# Designing a minibinder against a Pirellulales plasmid stabilization system protein

Target sequence: MAKVVWSEEALDWMQLIDSYLGEVSPQAAVRTLEGILQQVEMLGDHPRIGGRLPKWDPREVRSKLYGKYQIIYEVDADDGVRVLAVIHGAMDIRRMRF

Starting binder: MKKDREKLYELIKELISELREYQFFKERKGSKKGSKKAKKTKKKVLRLIKKIYNEINISDISEQLKEIIKEFVEAVLKKFGFSEEEVEFVELQ

Backbone model:
Amino acid sequence: MAKVVWSEEALDWMQLIDSYLGEVSPQAAVRTLEGILQQVEMLGDHPRIGGRLPKWDPREVRSKLYGKYQIIYEVDADDGVRVLAVIHGAMDIRRMRF
Amino acid sequence: MKKDREKLYELIKELISELREYQFFKERKGSKKGSKKAKKTKKKVLRLIKKIYNEINISDISEQLKEIIKEFVEAVLKKFGFSEEEVEFVELQ
């Protein structure tokens, strides 16, 4: 299994999701947190399962869908995974910087 | 089993909420009330960290997922200004 690390921006997104959902449905916030963490585990096992985002080439940046969310992550030379963001599917990733 | 797993994620959510409160009061330490609240919130955060690691140890989840969760919690704590020594100290308790 490859190493997984979290960027500060990804942590910001996780906090926003938790804050928003937690106010509306604490149970939904818990399930979403659990689901996202389980998806990140899958990325550690299969780093290239998400579709490549060529905009950041030569950096290998990929996107994996999870429900209404996109997990944006980078694969390094040792197949390690760095989670860059967890965004709502309707948001425009073209404006993001990693 | 399911209830134990749900408990772990509930504690992590509570930790995130307490860290946001800690940051809020930490940024307002110019008042006596703000400084006192920041200290109280920090103590609650430290207790939550211990509870989370205990729950990870008893949870029916893969060892890989345990590592992912630990890395996430540690990264969140570092983001909010907790030193590696503070995090490691609680982990060893």
């Amino acid at each position: 299994m490859a190493k997984v690390v979290w960027s500060e921006e990804a942590l910001d997104w996780m906090q926003l999701i938790d804050s928003y959902l937690g106010e509306v449905s604490p149970q939904a916030a818990v399930r979403t947190l659990e689901g996202i963490l389980q998806q990140v585990e899958m990325l550690g096992d299969h780093p290239r399962i998400g579709g490549r985002l060529p905009k950041w080439d030569p950096r290998e940046v990929r996107s994996k869908l999870y429900g209404k969310y996109q997990i944006i992550y980078e694969v390094d030379a040792d197949d390690g995974v760095r989670v860059l963001a967890v965004i709502h599917g309707a948001m425009d990733i073209r404006r993001m910087r990693f | 089993m399911k209830k134990d797993r749900e408990k772990l994620y509930e504690l992590i959510k509570e930790l995130i909420s307490e860290l946001r409160e800690y940051q809020f009061f930490k940024e307002r330490k110019g008042s006596k009330k703000g400084s006192k609240k920041a200290k109280k919130t920090k103590k609650k955060v430290l207790r939550l960290i211990k509870k989370i690691y205990n729950e990870i140890n008893i949870s029916d989840i893969s060892e890989q997922l345990k590592e992912i969760i630990k890395e996430f919690v540690e990264a969140v704590l570092k983001k909010f200004g907790f030193s590696e020594e503070e995090v490691e100290f609680v982990e060893l308790q």

Every structure and effect described here is predicted, and none rests on binding measurements.

## Candidate 1

Q: The starting binder is the first template, meaning the best design so far. What does Ala75Lys do in its helix 3?

A: The mutation is predicted to be very harmful. Ala75 rests against the target's Leu11, whereas with lysine the binder has no reliable placement. A long, charged side chain probably cannot fit this close, nonpolar contact.

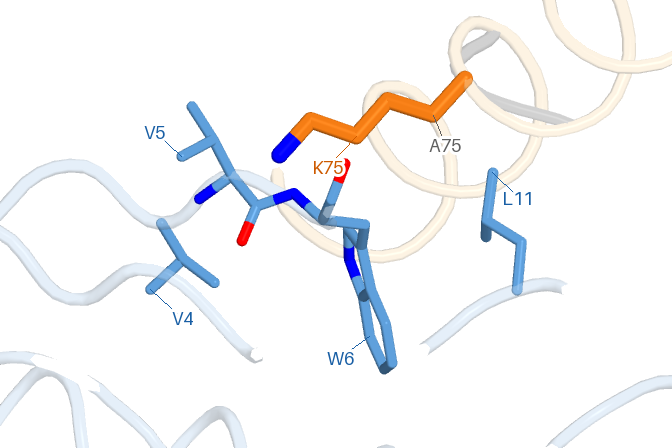
Ala75Lys overlaid on the template's pose near target Trp6 and Leu11, with the old side chain gray, the new one orange and target residues blue. In every panel, a dashed line is a polar contact in that particular model; the text counts only contacts that most of the models share.

## Candidate 2

Q: How does Gln64Gly, early in helix 3, affect the binder?

A: It gives a much better predicted binder and becomes the template. Gln64 lay against the target's Met1 and Glu41. Glycine only grazes them, and the binder's Glu67 now meets Met1. Removing the side chain may relieve crowding, though the contacts alone do not explain so large a gain.

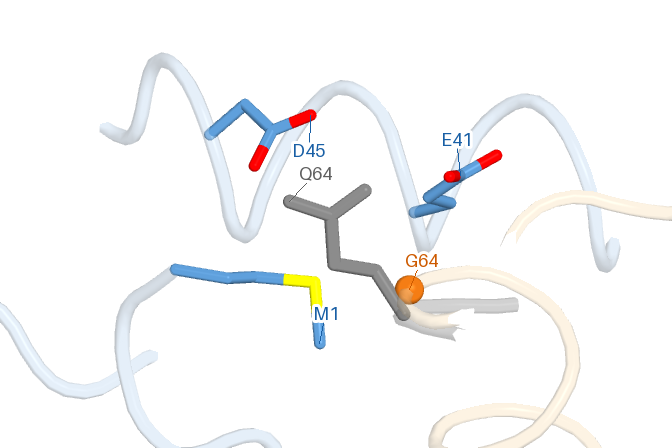
Gln64Gly beside target Met1, Glu41 and Asp45.

## Candidate 3

Q: What does Ala75Lys do in the template carrying Gly64?

A: The result is a far poorer predicted binder. Alanine again sits against the target's Leu11, and lysine again leaves the binding arrangement uncertain. The change at position 64 evidently makes no room here.

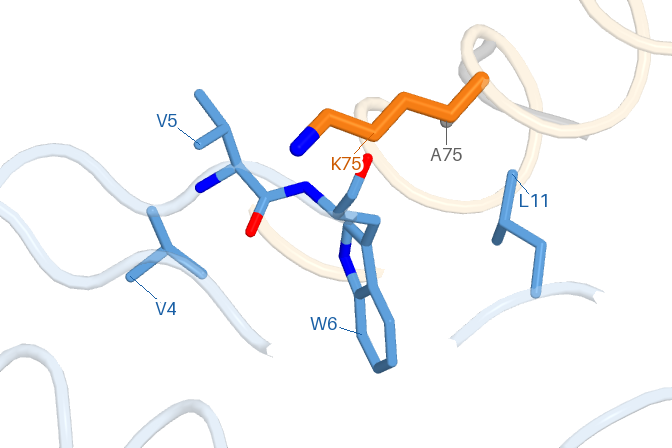
Ala75Lys laid onto the template's pose near target Val4, Trp6 and Leu11.

## Candidate 4

Q: What follows from Leu65Phe/Ile69Ala/Phe80Arg, all in helix 3?

A: The set is predicted to be very harmful. In the template, Leu65 lies against the target's Leu37, Gln38 and Glu41, while Ile69 skims Leu37 and Phe80 skims Gln15. No dependable complex emerges after the mutations. Added bulk at 65, lost bulk at 69 or new charge at 80 could each be responsible.

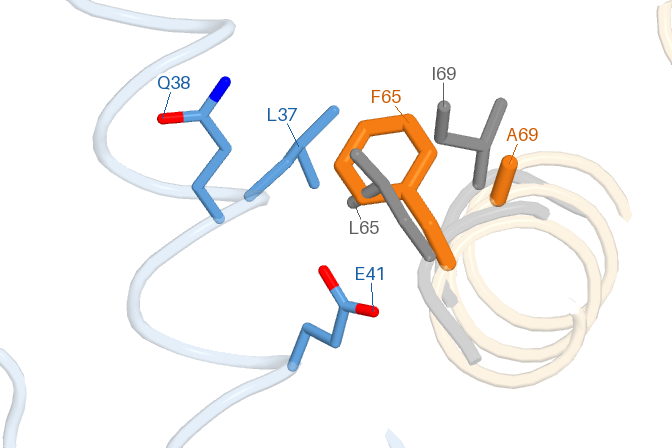
Leu65Phe and Ile69Ala with target Leu37, Gln38 and Glu41.

## Candidate 5

Q: How does Arg20Lys/Ser62Gly/Ala75Val fare?

A: This candidate is a much poorer predicted binder, with no settled position on the target. Arg20 in helix 1 had hydrogen bonded to the target's Ser19, and Ser62 in the loop to Glu41. Glycine lacks serine's hydroxyl, and branched valine may crowd the target's Leu11, but the effects cannot be separated.

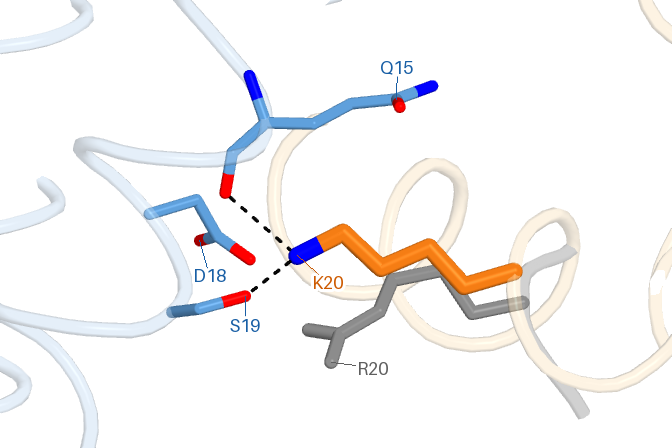
Arg20Lys near target Gln15, Asp18 and Ser19.

## Candidate 6

Q: What happens when helix 1 receives Tyr9Arg/Lys13Arg/Arg20Ser?

A: Together these are predicted to be very harmful, and the binder's placement becomes unclear. Tyr9 had covered the target's Leu33, Glu34 and Leu37, Lys13 had a salt bridge with Asp18, and Arg20 bonded to Ser19. Replacing a ring with a charge beside the leucines is a plausible cause, though it is not tested alone.

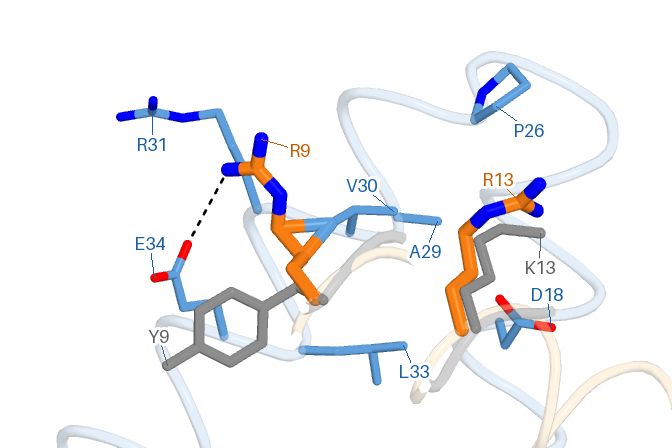
Lys13Arg and Tyr9Arg with target residues including Asp18, Val30, Leu33 and Glu34.

## Candidate 7

Q: What is the effect of Leu65Met on its own?

A: It makes a poorer predicted binder. Methionine keeps leucine's contacts with the target's Leu37, Gln38 and Glu41, including the backbone hydrogen bond to Glu41, and the binder's Ala75 even reaches Trp6. The contacts therefore do not explain the decline. Leucine's branched, less flexible shape may simply fit better.

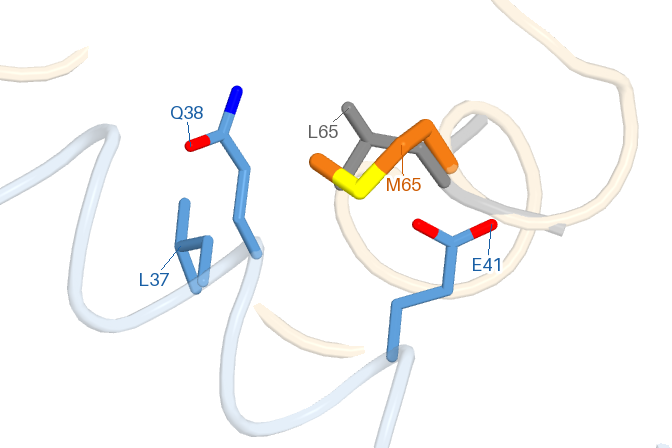
Leu65Met against target Leu37, Gln38 and Glu41.

## Candidate 8

Q: Does Glu6Thr, early in helix 1, matter?

A: It is predicted to be harmless, with no real gain, so the template stays. Both side chains only brush the target's Val30. A position this peripheral apparently has little need of its negative charge.

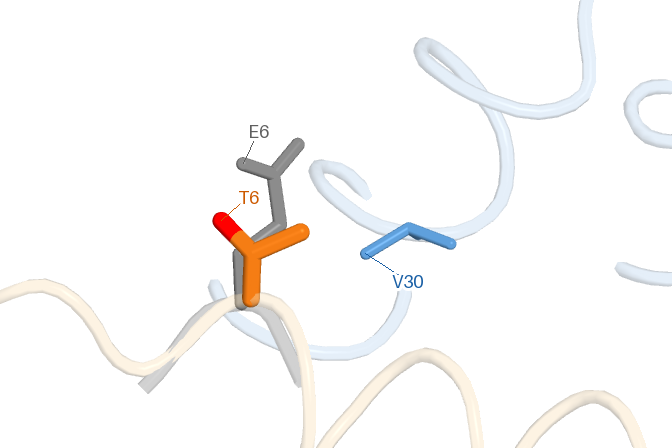
Glu6Thr near target Val30.

## Candidate 9

Q: What does Lys13Arg/Lys79Val/Phe80Tyr do?

A: The combination is predicted to be very helpful and becomes the template. Arg13 keeps the salt bridge to the target's Asp18 and the contact with Ala29, and extends to Val30, which the binder's Glu10 releases. Tyr80 lies against the target's Gln15 and hydrogen bonds to it, where phenylalanine hardly reached. Val79 gives up lysine's salt bridge to Asp12 and only skims Glu8 and Leu11.

Arginine's broad tip and tyrosine's hydroxyl plausibly suit their polar partners, but no single mutation can take the credit. Arg13's presence here also suggests that it was not the main problem in candidate 6.

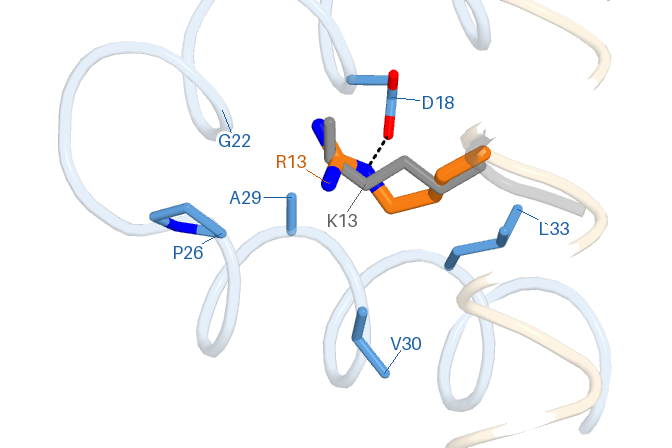
Lys13Arg with target residues including Asp18, Ala29 and Val30.

## Candidate 10

Q: How does the binder respond to Arg5Tyr/Leu65Tyr/Phe72Val?

A: It is a far poorer predicted binder, for which no trustworthy pose is found. Phe72 had occupied a hydrophobic patch formed by the target's Trp6, Leu11, Met14, Leu33 and Leu37, which valine is probably too small to fill. Tyrosine may also crowd Leu65's site beside the target's Glu41. Arg5 had only grazed Glu34, making it a less likely cause.

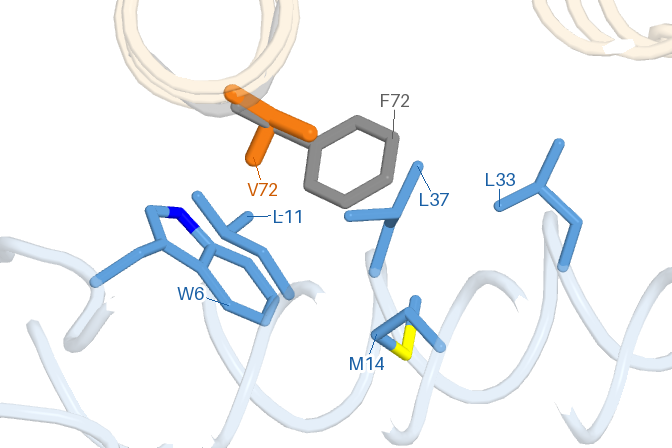
Phe72Val superimposed on the template's pose among target Trp6, Leu11, Met14, Leu33 and Leu37.

## Candidate 11

Q: What comes of Arg20Leu/Phe72Trp?

A: The pair is predicted to be very harmful. Leu20 settles against the target's Gln15, which arginine only brushed, but Trp72 retains just Trp6 and Met14 of phenylalanine's partners. The binder's Ile68 gains contact and a backbone hydrogen bond with Trp6, while Leu65 loses its bond to Glu41 and Arg13 no longer lies against Asp18. The larger ring may be displacing the binder, although Leu20 could contribute.

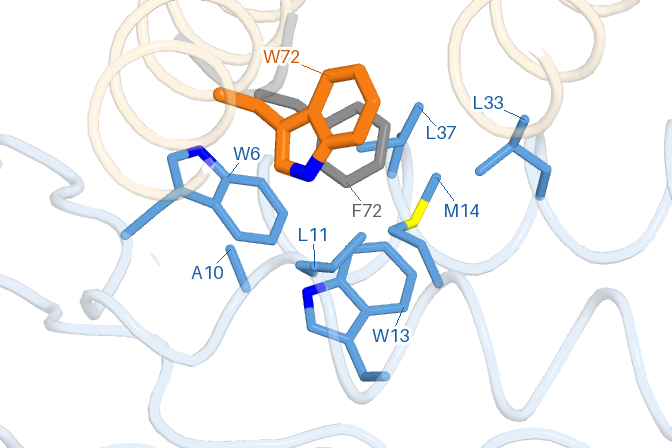
Phe72Trp with target residues including Trp6, Leu11, Met14 and Leu37.

## Candidate 12

Q: What about Ser62Pro/Glu67Asp, in the loop and helix 3?

A: A poorer predicted binder results. Pro62 makes no lasting target contact, so serine's hydrogen bond to the target's Glu41 disappears, as does the one from Leu65's backbone. Asp67 grazes the target's Met1 just as glutamate did. Proline, which cannot donate a hydrogen bond, is thus the likelier cause.

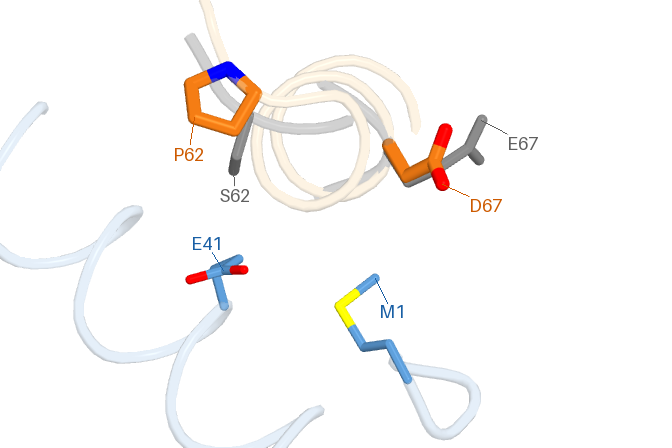
Glu67Asp and Ser62Pro near target Met1 and Glu41.

## Candidate 13

Q: How does helix 3 take Leu65Phe/Ile68Ala/Phe72Asn?

A: These mutations are predicted to be very harmful, leaving no convincing complex. Ile68 had nestled among the target's Met1, Val4, Leu37, Val40 and Glu41, a space alanine would largely leave empty. Asparagine brings a polar amide to Phe72's hydrophobic site, and phenylalanine enlarges position 65. Any of these could spoil the fit.

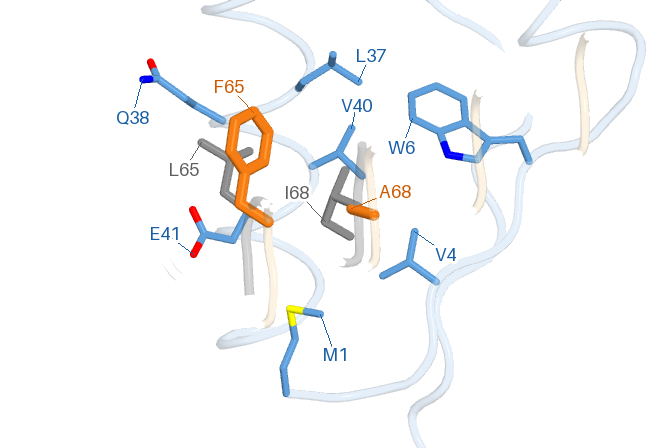
Ile68Ala and Leu65Phe overlaid on the template's pose near target Val4, Leu37, Val40 and Glu41.

## Candidate 14

Q: What is the result of Arg20Gln/Ile68Val?

A: The candidate is a much poorer predicted binder. Gln20 skims the target's Gln15 as arginine did. Val68 loses Met1 and Leu37 and instead meets Trp6, with a backbone hydrogen bond. The binder shifts, drawing its Tyr9 off the target's Leu33 and its Phe72 off Leu33 and Leu37. Isoleucine's extra carbon may help hold the helix in place, though the change at 20 cannot be excluded.

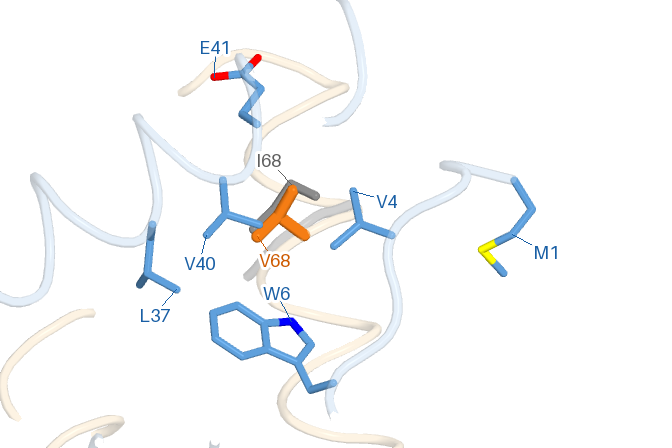
Ile68Val among target Met1, Val4, Trp6, Leu37, Val40 and Glu41.

## Candidate 15

Q: What does Ala75Lys do in the template from candidate 9?

A: Once more it is predicted to be very harmful. Ala75 now touches both Trp6 and Leu11 of the target, and with lysine the binder cannot be placed reliably. The same result across templates suggests a lack of room or a dislike of charge at this spot.

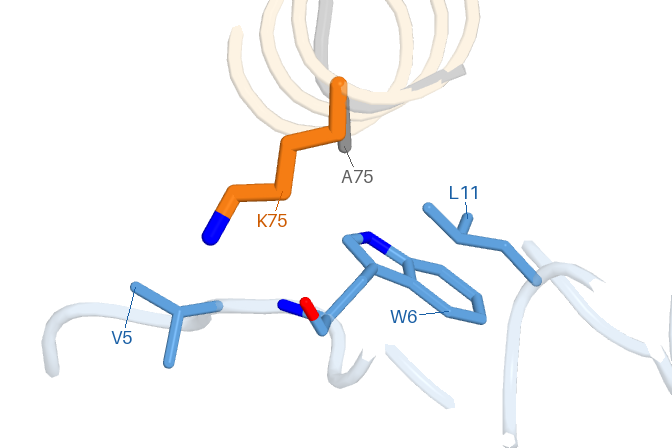
Ala75Lys laid onto the template's pose beside target Val5, Trp6 and Leu11.

## Candidate 16

Q: What does Gln23Lys/Glu71Ser do, in helices 1 and 3?

A: It yields a better predicted binder and becomes the template. Gln23 had no steady partner, whereas Lys23 forms a salt bridge with the target's Asp12. Glu71 only brushed Val4 and Trp6 on the target's strand, while the shorter Ser71 hydrogen bonds to Trp6. The binder's Ile16, Arg20 and Val79 also settle against Asp18, Gln15 and Leu11, respectively.

Either new polar link might explain the gain. It comes although Leu65's side chain eases off the target's Glu41 and Phe72 leaves Leu33 and Leu37, so those Phe72 losses alone are unlikely to explain candidates 11 and 14.

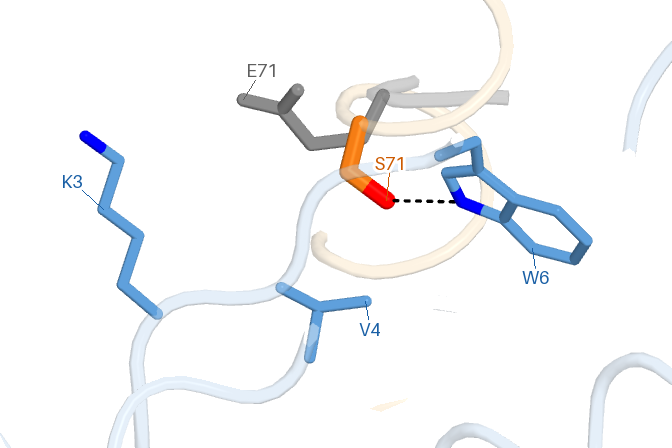
Glu71Ser beside target Lys3, Val4 and Trp6.

## The final design

Candidate 16 is the best overall, a far better predicted binder than the start, with a confidently modelled interface. It carries Lys13Arg/Gln23Lys/Gln64Gly/Glu71Ser/Lys79Val/Phe80Tyr.

Final binder: MKKDREKLYELIRELISELREYKFFKERKGSKKGSKKAKKTKKKVLRLIKKIYNEINISDISEGLKEIIKSFVEAVLKVYGFSEEEVEFVELQ

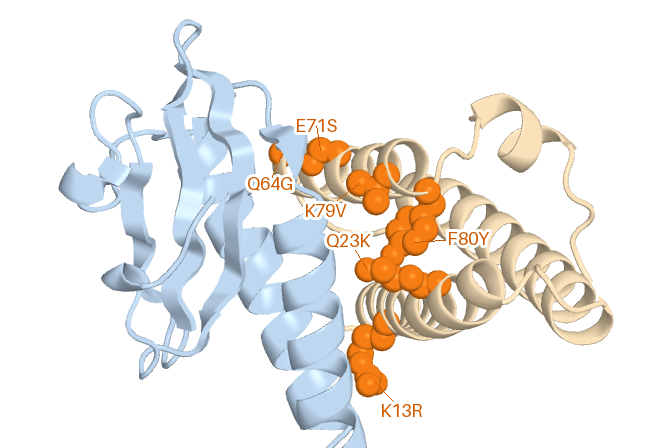
The final complex, with the target pale blue, the binder pale orange and side chains that differ from the start as orange spheres.

## What this target wants

The predictions favor a closely fitted hydrophobic center on binder helix 3: Leu65 against the target's Leu37, Ile68 by Val4 and Val40, Phe72 among Trp6, Leu11 and Met14, and a small Ala75 beside Trp6 and Leu11. Binder Val76 adds to the cover of Leu11, while Tyr9 and Ile12 on helix 1 cover Leu33.

Around this center, they favor glycine at binder position 64 and well-matched polar partners. Binder Arg13 and Lys23 pair with the target's Asp18 and Asp12. Binder Arg20, Ser62, Ser71 and Tyr80 hydrogen bond to the target's Ser19, Glu41, Trp6 and Gln15, respectively. Support for these polar choices comes only from combined mutations.

The clearest things to avoid are lysine at binder position 75 and methionine at 65. Combined mutations also argue against aromatic rings at 65, smaller side chains at 68, smaller or larger ones at 72, and loss of the hydrogen bond donor at 62.